Reading side-chain swaps in a chitinase minibinder

The target is a chitinase from a flowering plant, an enzyme of the kind that cleaves chitin. The binder is a helical miniprotein of 64 residues.

Target sequence: MCSACSNYNYGPAGRAIGSDLLNNPDLVATDATISFKTALWFWMTTQLPKPSCHNVITGKWMPTNADRAAGRLPGYGVITNIINGGLECGKGSDSSVADRIGFYKRYCDLLGVSYGDNLDCYNQRPFT

Starting binder: MKLSKEQKKAAKELVQYEYDDVSETNPDDLSDEAKEIVKKPILMFFSIFFPGTDPEIIKEILKR

The two are predicted to dock like this:
Amino acid sequence: MCSACSNYNYGPAGRAIGSDLLNNPDLVATDATISFKTALWFWMTTQLPKPSCHNVITGKWMPTNADRAAGRLPGYGVITNIINGGLECGKGSDSSVADRIGFYKRYCDLLGVSYGDNLDCYNQRPFT
Amino acid sequence: MKLSKEQKKAAKELVQYEYDDVSETNPDDLSDEAKEIVKKPILMFFSIFFPGTDPEIIKEILKR
Repeated sequence: MCSACSNYNYGPAGRAIGSDLLNNPDLVATDATISFKTALWFWMTTQLPKPSCHNVITGKWMPTNADRAAGRLPGYGVITNIINGGLECGKGSDSSVADRIGFYKRYCDLLGVSYGDNLDCYNQRPFT
Repeated sequence: MKLSKEQKKAAKELVQYEYDDVSETNPDDLSDEAKEIVKKPILMFFSIFFPGTDPEIIKEILKR
């Protein structure tokens, strides 16, 4: 489960998707439609100092000097850092990170899409 | 893994948003790189949040 799905996001996410997530937080885990829409909301939402995942992959995010020093560069790896970096990034090899990269590569291969650069976050410092 | 009608609708709205974002120029003139910009967000999203999703469903969602 990603750290960005903590309850401090449930107010804004609930308002955006039309569900009372503050009073019914279990819906994020138990309702397939709410789970999906909450993930989409998170994907599109900037939560400074983190860029949105969408802005990273569409080239709209410019890393700061601090991001570059932390190893946070555009690619799948910094998206993992946005979502779950405190648990999974900057600690060397991580099997969950590797598994997600594997799923991404499989989808890319089947759809004829390049992987891009900077796929892991093994050596990235987490966002603070 | 199958997606519900509502999940597919939400995903297609994201695809349309990506097309609109890129196609402020003419979409018929999009380079292969620009077409990847539309597809890559979708593939990353599913690989992270819903990795059991059948790739054929993702192909369907990416069709206009």

The site is mostly helical and rich in aromatic residues. The binder's first helix runs past target Phe36, Met44 and His54. Its second lies against target Trp43, Tyr76, Tyr104 and the loop around Val113, while its third meets target Tyr107 and Leu111.

All structures and binding effects here are computed predictions, not experimental results. Each mutant is built from the incumbent, the best design so far, and compared with it. Swaps always refer to binder residues.

What does Ala10→Leu do in the first helix?

Prediction: The mutant binds better and becomes the incumbent. Alanine touches only target Phe36, whereas leucine keeps that contact and also reaches target Lys37. The longer nonpolar side chain probably covers more of the aromatic ring and the neighboring lysine's hydrocarbon stem.

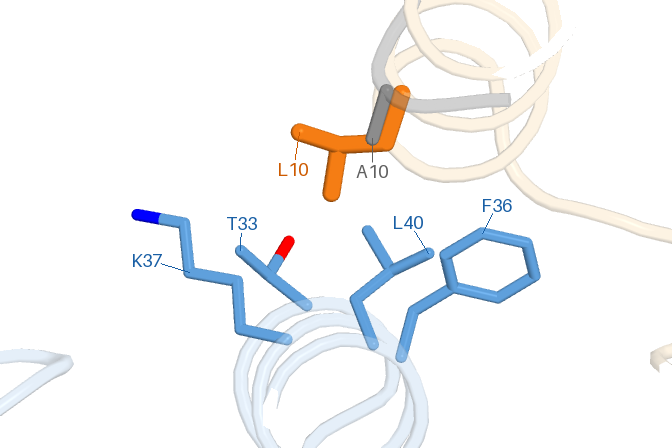
Ala10→Leu near target Phe36 and Lys37, with the old side chain gray, the new one orange and target residues blue. Each close-up shows one of several predicted models, with close polar atoms joined by dashes; only those that persist from model to model count as bonds in the text.

How does Thr25→Glu + Phe46→Ile + Ile48→Glu fare?

Prediction: Binding improves, and all three swaps are carried forward. Ile48 made only nonpolar contacts, with target Trp43, Tyr76, Ile79 and Ile83. Glu48 still lies against target Tyr76 and Ile83, but adds hydrogen bonds to Tyr76 and a salt bridge to Arg100, so this spot appears to suit a charged tip. Ile46 keeps the contact with target Phe36 and adds Tyr107. Position 25 has no lasting contact either way. No single swap can take the credit.

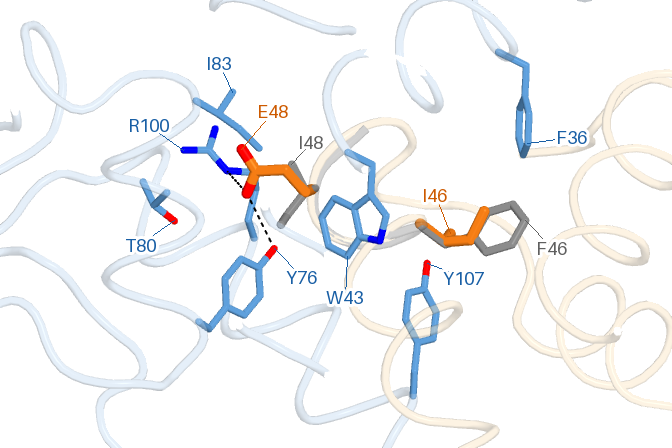
Ile48→Glu and Phe46→Ile among target Phe36, Tyr76, Ile83, Arg100 and Tyr107.

What follows from Leu14→Trp + Asp21→Glu + Ile37→Thr?

Prediction: Binding is about the same, so the incumbent stays. Leu14 touches target Leu40, and the broad tryptophan ring extends to Trp43 and Met44 as well. However, binder Tyr17 loses target Met44, and Glu21 lacks the salt bridge that aspartate made with target Lys60. Position 37 stays clear of the target. Gains and losses may cancel.

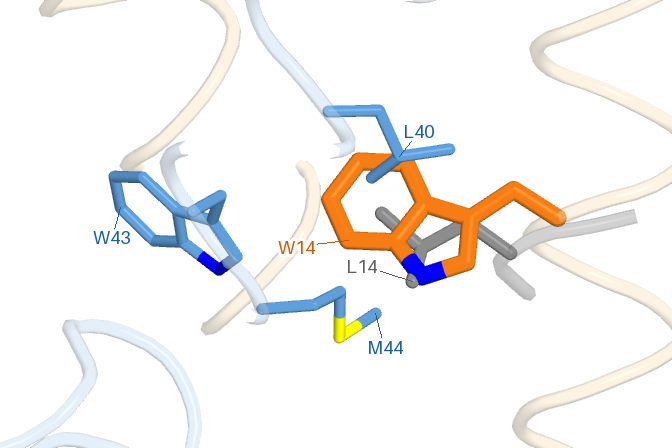
Leu14→Trp beside target Leu40, Trp43 and Met44.

What about Asp21→Glu alone?

Prediction: There is no real change, and the swap is not kept. Here glutamate, one carbon longer than aspartate, preserves the salt bridge to target Lys60. A flexible lysine can presumably accommodate either acid.

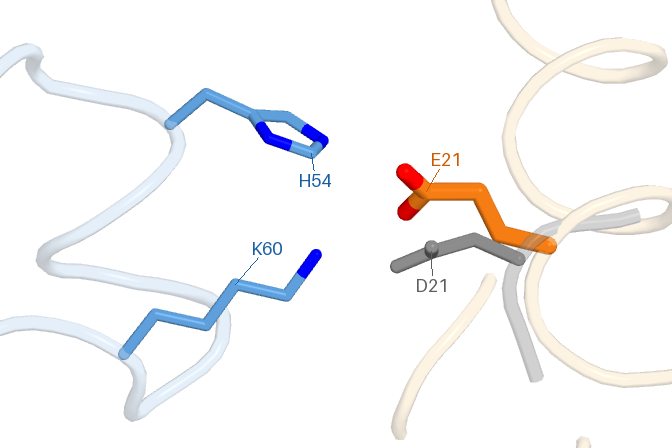
Asp21→Glu near target His54 and Lys60.

Where does Glu6→Gln + Phe45→Val + Ser47→Tyr lead?

Prediction: This mutant binds worse and is dropped. Phe45 spans target Phe36, Ala39, Leu40 and Trp43, but the small valine reaches only the last two. Ser47 sits against target Tyr76 and Tyr104 and hydrogen-bonds to the Tyr104 backbone. Tyrosine trades these for target Phe103, Tyr107 and a bond to the Arg100 backbone. Gln6 gains a hydrogen bond to target Thr33, which glutamate only grazed. An underfilled pocket at 45 or excess bulk at 47 could explain the decline.

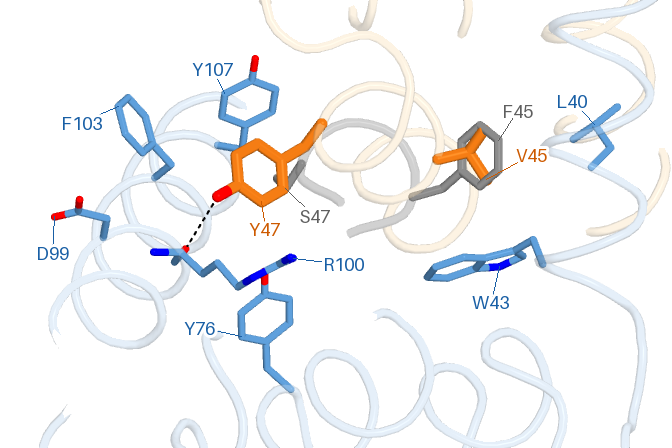
Ser47→Tyr and Phe45→Val with target Leu40, Trp43, Arg100, Phe103 and Tyr107.

How does Leu14→Trp + Ile37→Thr + Lys40→Arg compare?

Prediction: It binds about as well as the incumbent, which remains in place. Trp14 again adds target Trp43 and Met44, and Thr37 makes no lasting contact. In the second helix, Arg40 keeps lysine's hydrogen bonds to target Ser114 but loses Val113. The salt bridge from binder Asp21 to target Lys60 also disappears, so the extra ring contacts may again be offset.

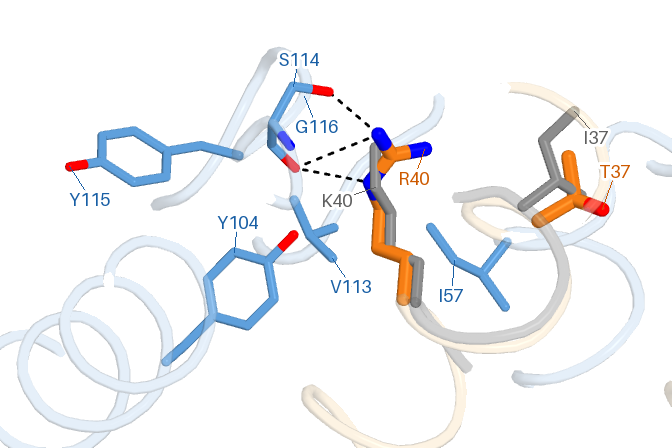
Lys40→Arg and Ile37→Thr near target Ile57, Tyr104, Val113 and Ser114.

What happens with Leu43→Lys + Glu48→Asp + Ile58→Met?

Prediction: The mutant binds far worse and is discarded. It has no reliable modelled placement on the target, so only the old contacts can guide us. Leu43 nestles among target Tyr104, Tyr107, Cys108, Leu111 and Val113, where burying a charge would probably be costly. Aspartate may be too short to match Glu48's links to target Tyr76 and Arg100, and methionine replaces a branched side chain resting on target Tyr107. Any of these could contribute.

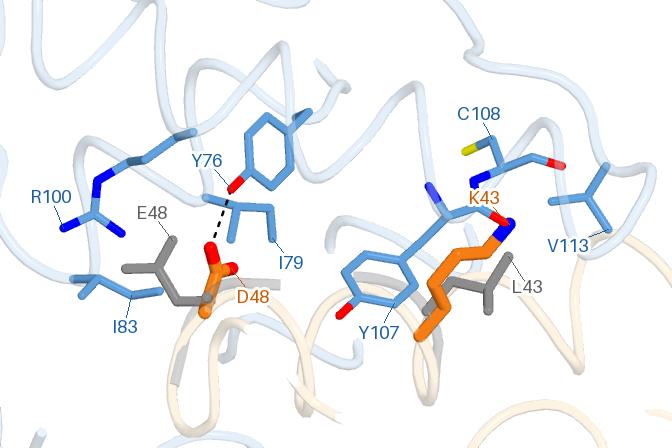
Glu48→Asp and Leu43→Lys with target Tyr76, Arg100, Tyr107, Cys108 and Val113.

What is the effect of Glu18→Gln + Phe45→Trp + Ile46→Leu?

Prediction: Binding is much worse, and the incumbent holds. Gln18 still touches target His54 but loses glutamate's hydrogen bond to it. Leu46 leaves target Phe36 and only brushes Tyr107. Trp45 meets the same residues as phenylalanine, yet binder Glu48 loses some contact with target Tyr76 and Arg100. Perhaps the larger ring nudges the second helix out of place, though the swaps are not separated.

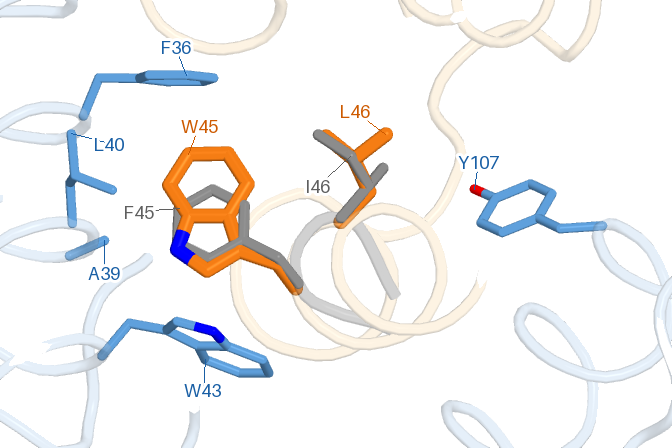
Phe45→Trp and Ile46→Leu against target Phe36, Ala39, Leu40, Trp43 and Tyr107.

What comes of Gln7→Ile + Leu14→Trp + Glu18→Tyr, all in the first helix?

Prediction: This combination binds better, and all three swaps enter the incumbent. Ile7 gives up glutamine's hydrogen bond to the target Ala32 backbone, but touches Thr33 in addition to Ala32 and Phe36. Binder Met1 now meets that phenylalanine too. Trp14 adds target Trp43. Tyr18 retains glutamate's hydrogen bond to target His54, forms another to Trp43 and reaches Thr58. Broader nonpolar coverage may be the benefit, although Trp14 brought no net gain in its earlier combinations.

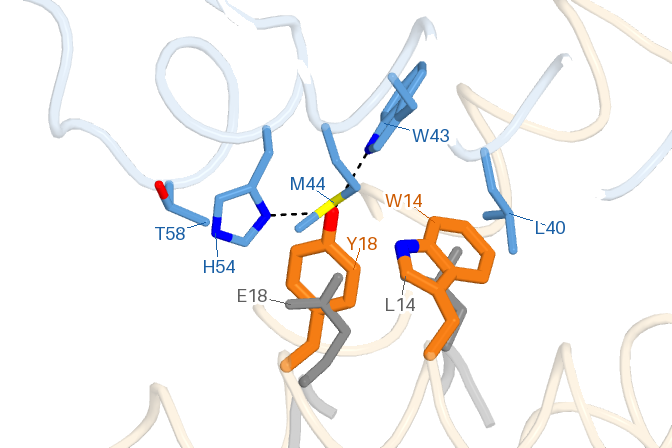
Glu18→Tyr and Leu14→Trp beside target Leu40, Trp43, His54 and Thr58.

How does Ile7→Gln + Ala11→Gly + Lys40→Arg turn out?

Prediction: A large drop in binding rules it out. Gln7 regains the bond to the target Ala32 backbone but loses Thr33. Gly11 lacks the methyl group that alanine sets against target Phe36, and glycine also tends to destabilize helices. Arg40 keeps its bonds to target Ser114 while losing Val113. With binder Met1 also leaving target Phe36, thinner coverage of that ring is a plausible cause.

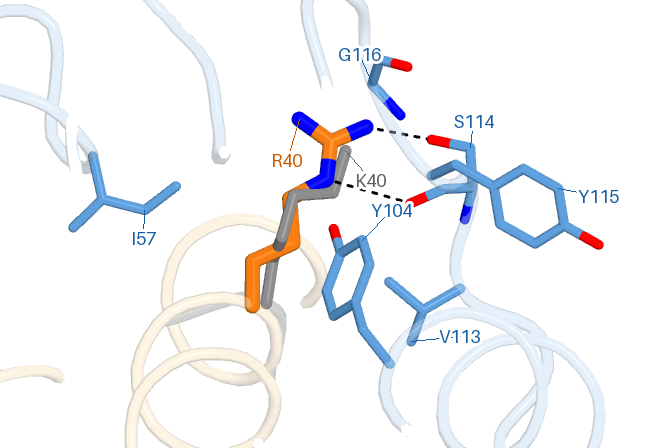
Lys40→Arg near target Ile57, Val113 and Ser114.

And Ile7→Gln by itself?

Prediction: It binds worse, so isoleucine stays. The hydrogen bond to target Ala32 returns, while the contact with target Thr33 and that between binder Met1 and target Phe36 are lost. Nonpolar fit seems worth more here than the bond. The drop is smaller than in the previous mutant, suggesting that Gly11, Arg40 or both added harm there.

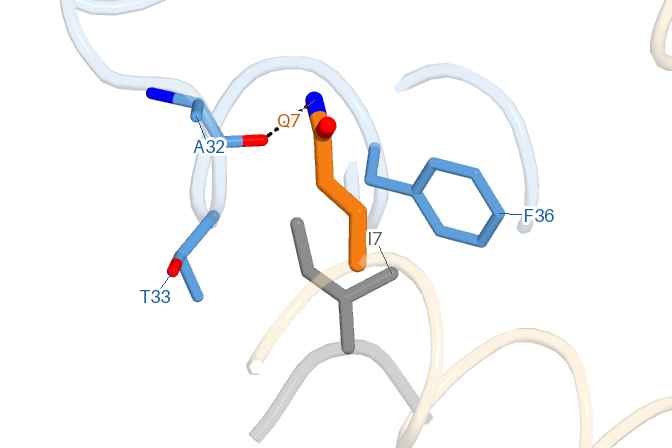
Ile7→Gln against target Ala32, Thr33 and Phe36.

What does Asp21→Glu + Lys40→Arg + Ser47→Ala bring?

Prediction: Worse binding, and none of the swaps is kept. Glu21 maintains the salt bridge to target Lys60. Ala47 loses serine's hydrogen bond to the target Tyr104 backbone but gains contact with Tyr107. Arg40 still bonds to target Ser114, while exchanging Ile57 and Val113 for Tyr104. Arginine's broad tip may fit less well than lysine's, but it also appeared in a neutral mutant, so the blame is uncertain.

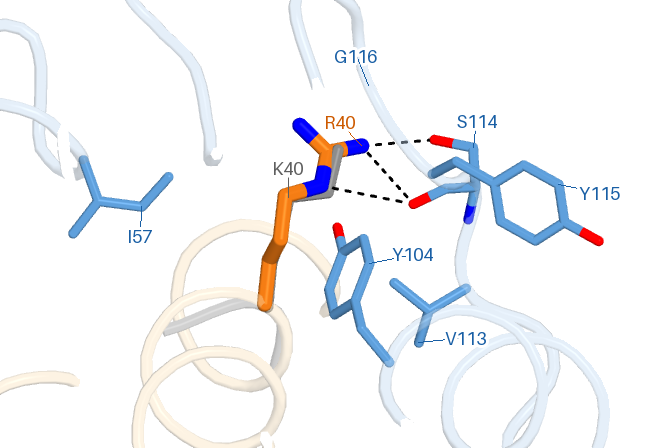
Lys40→Arg with target Ile57, Tyr104, Val113 and Ser114.

What does Tyr18→Leu change?

Prediction: Binding stays roughly level, and tyrosine is retained. Leucine cannot make the hydrogen bonds to target Trp43 and His54, and it only skims His54 and Thr58. The contacts do not explain this tolerance, but those bonds appear dispensable in this design.

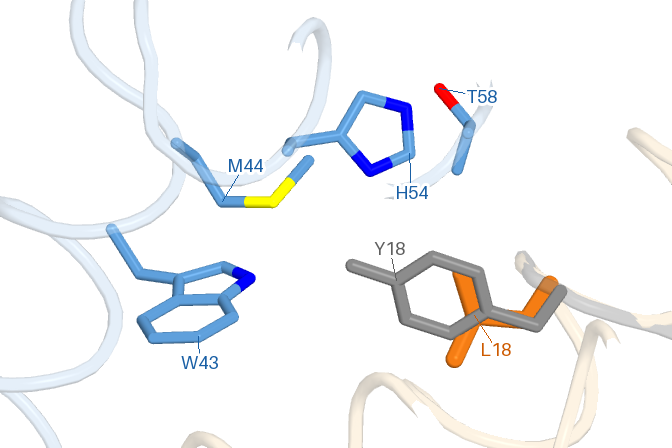
Tyr18→Leu near target Trp43, His54 and Thr58.

How about Gln16→Glu + Ser47→Ala + Glu56→Asp?

Prediction: The mutant is on a par with the incumbent and does not replace it. Positions 16 and 56, in the first and third helices, have no lasting target contact before or after. Ala47 remains against target Tyr76 and Tyr104, trading the hydrogen bond for contact with Tyr107.

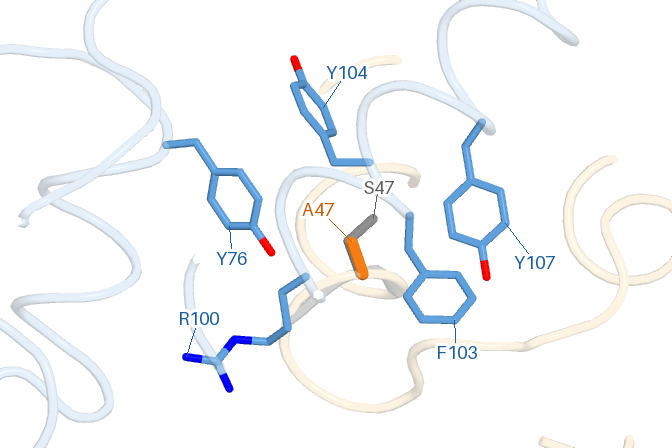
Ser47→Ala among target Tyr76, Tyr104 and Tyr107.

What does Ser47→Ala do on its own?

Prediction: Binding is essentially unchanged, and serine stays. Alanine makes the same trade at target Tyr104 and Tyr107, so small size may matter more here than a hydroxyl. The earlier loss with Glu21, Arg40 and Ala47 therefore probably involves the other swaps or their combination.

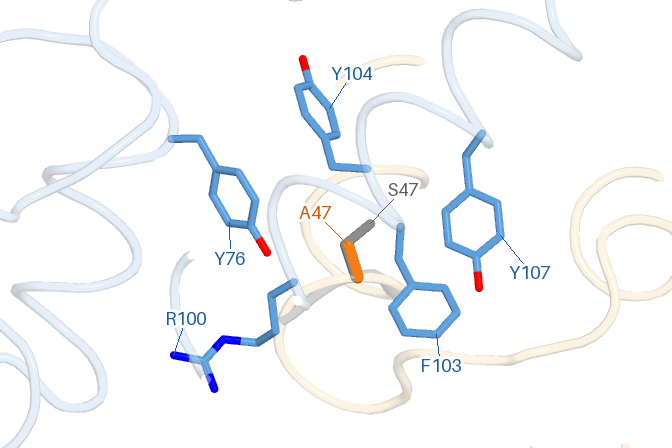
Ser47→Ala alone, beside target Tyr76, Phe103, Tyr104 and Tyr107.

What is the result of Ile7→His?

Prediction: The mutant binds far worse and is set aside. Histidine hydrogen-bonds to target Ser35 and the Ala32 backbone. Like glutamine, though, it loses target Thr33, and binder Met1 moves off target Phe36. Both polar replacements add bonds yet fare worse, which suggests that this patch prefers a compact nonpolar side chain.

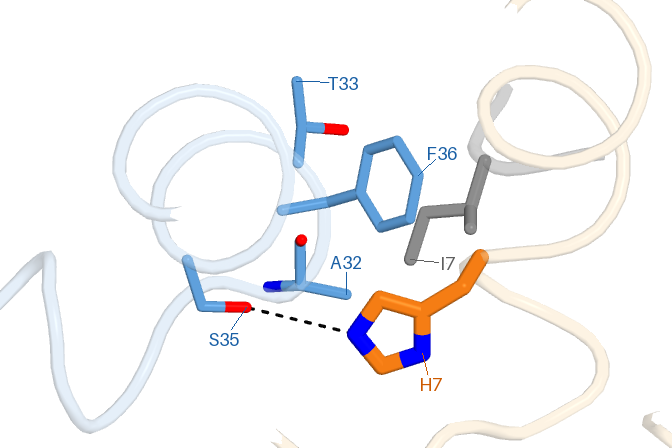
Ile7→His near target Ala32, Thr33, Ser35 and Phe36.

The best design overall carries Gln7→Ile + Ala10→Leu + Leu14→Trp + Glu18→Tyr + Thr25→Glu + Phe46→Ile + Ile48→Glu. It is predicted to bind far better than the starting binder, with a confidently modelled interface.

Final binder: MKLSKEIKKLAKEWVQYYYDDVSEENPDDLSDEAKEIVKKPILMFISEFFPGTDPEIIKEILKR

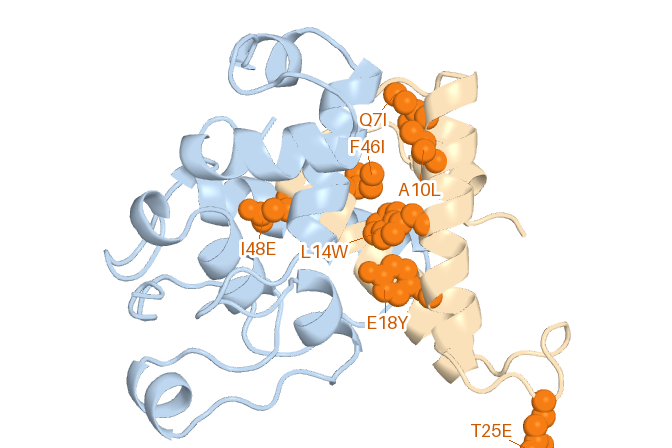
The final complex, with the target pale blue, the binder pale orange and side chains that differ from the start as orange spheres.

What does this target want? The predictions most clearly favor nonpolar side chains around target Phe36, with isoleucine at binder position 7 and leucine at 10, each supported by a single swap. Evidence from combined swaps also favors keeping Ala11, Phe45 in the pocket beside target Trp43, Leu43 in the hydrophobic patch around target Cys108, and Ile46 against target Tyr107. At 48 it favors a glutamate long enough to reach target Tyr76 and Arg100, and at 40 lysine is the safer partner for the target's Ser114 loop.

Other positions have more latitude. Binder position 47 accepts serine or alanine, 21 either acid opposite target Lys60, and 18 tyrosine or leucine, while Trp14 fits without a demonstrated benefit of its own. The predictions argue against glutamine or histidine at 7 and, less certainly, against glycine at 11, a charge at 43, a smaller or larger side chain at 45, bulk at 47 and a shorter acid at 48.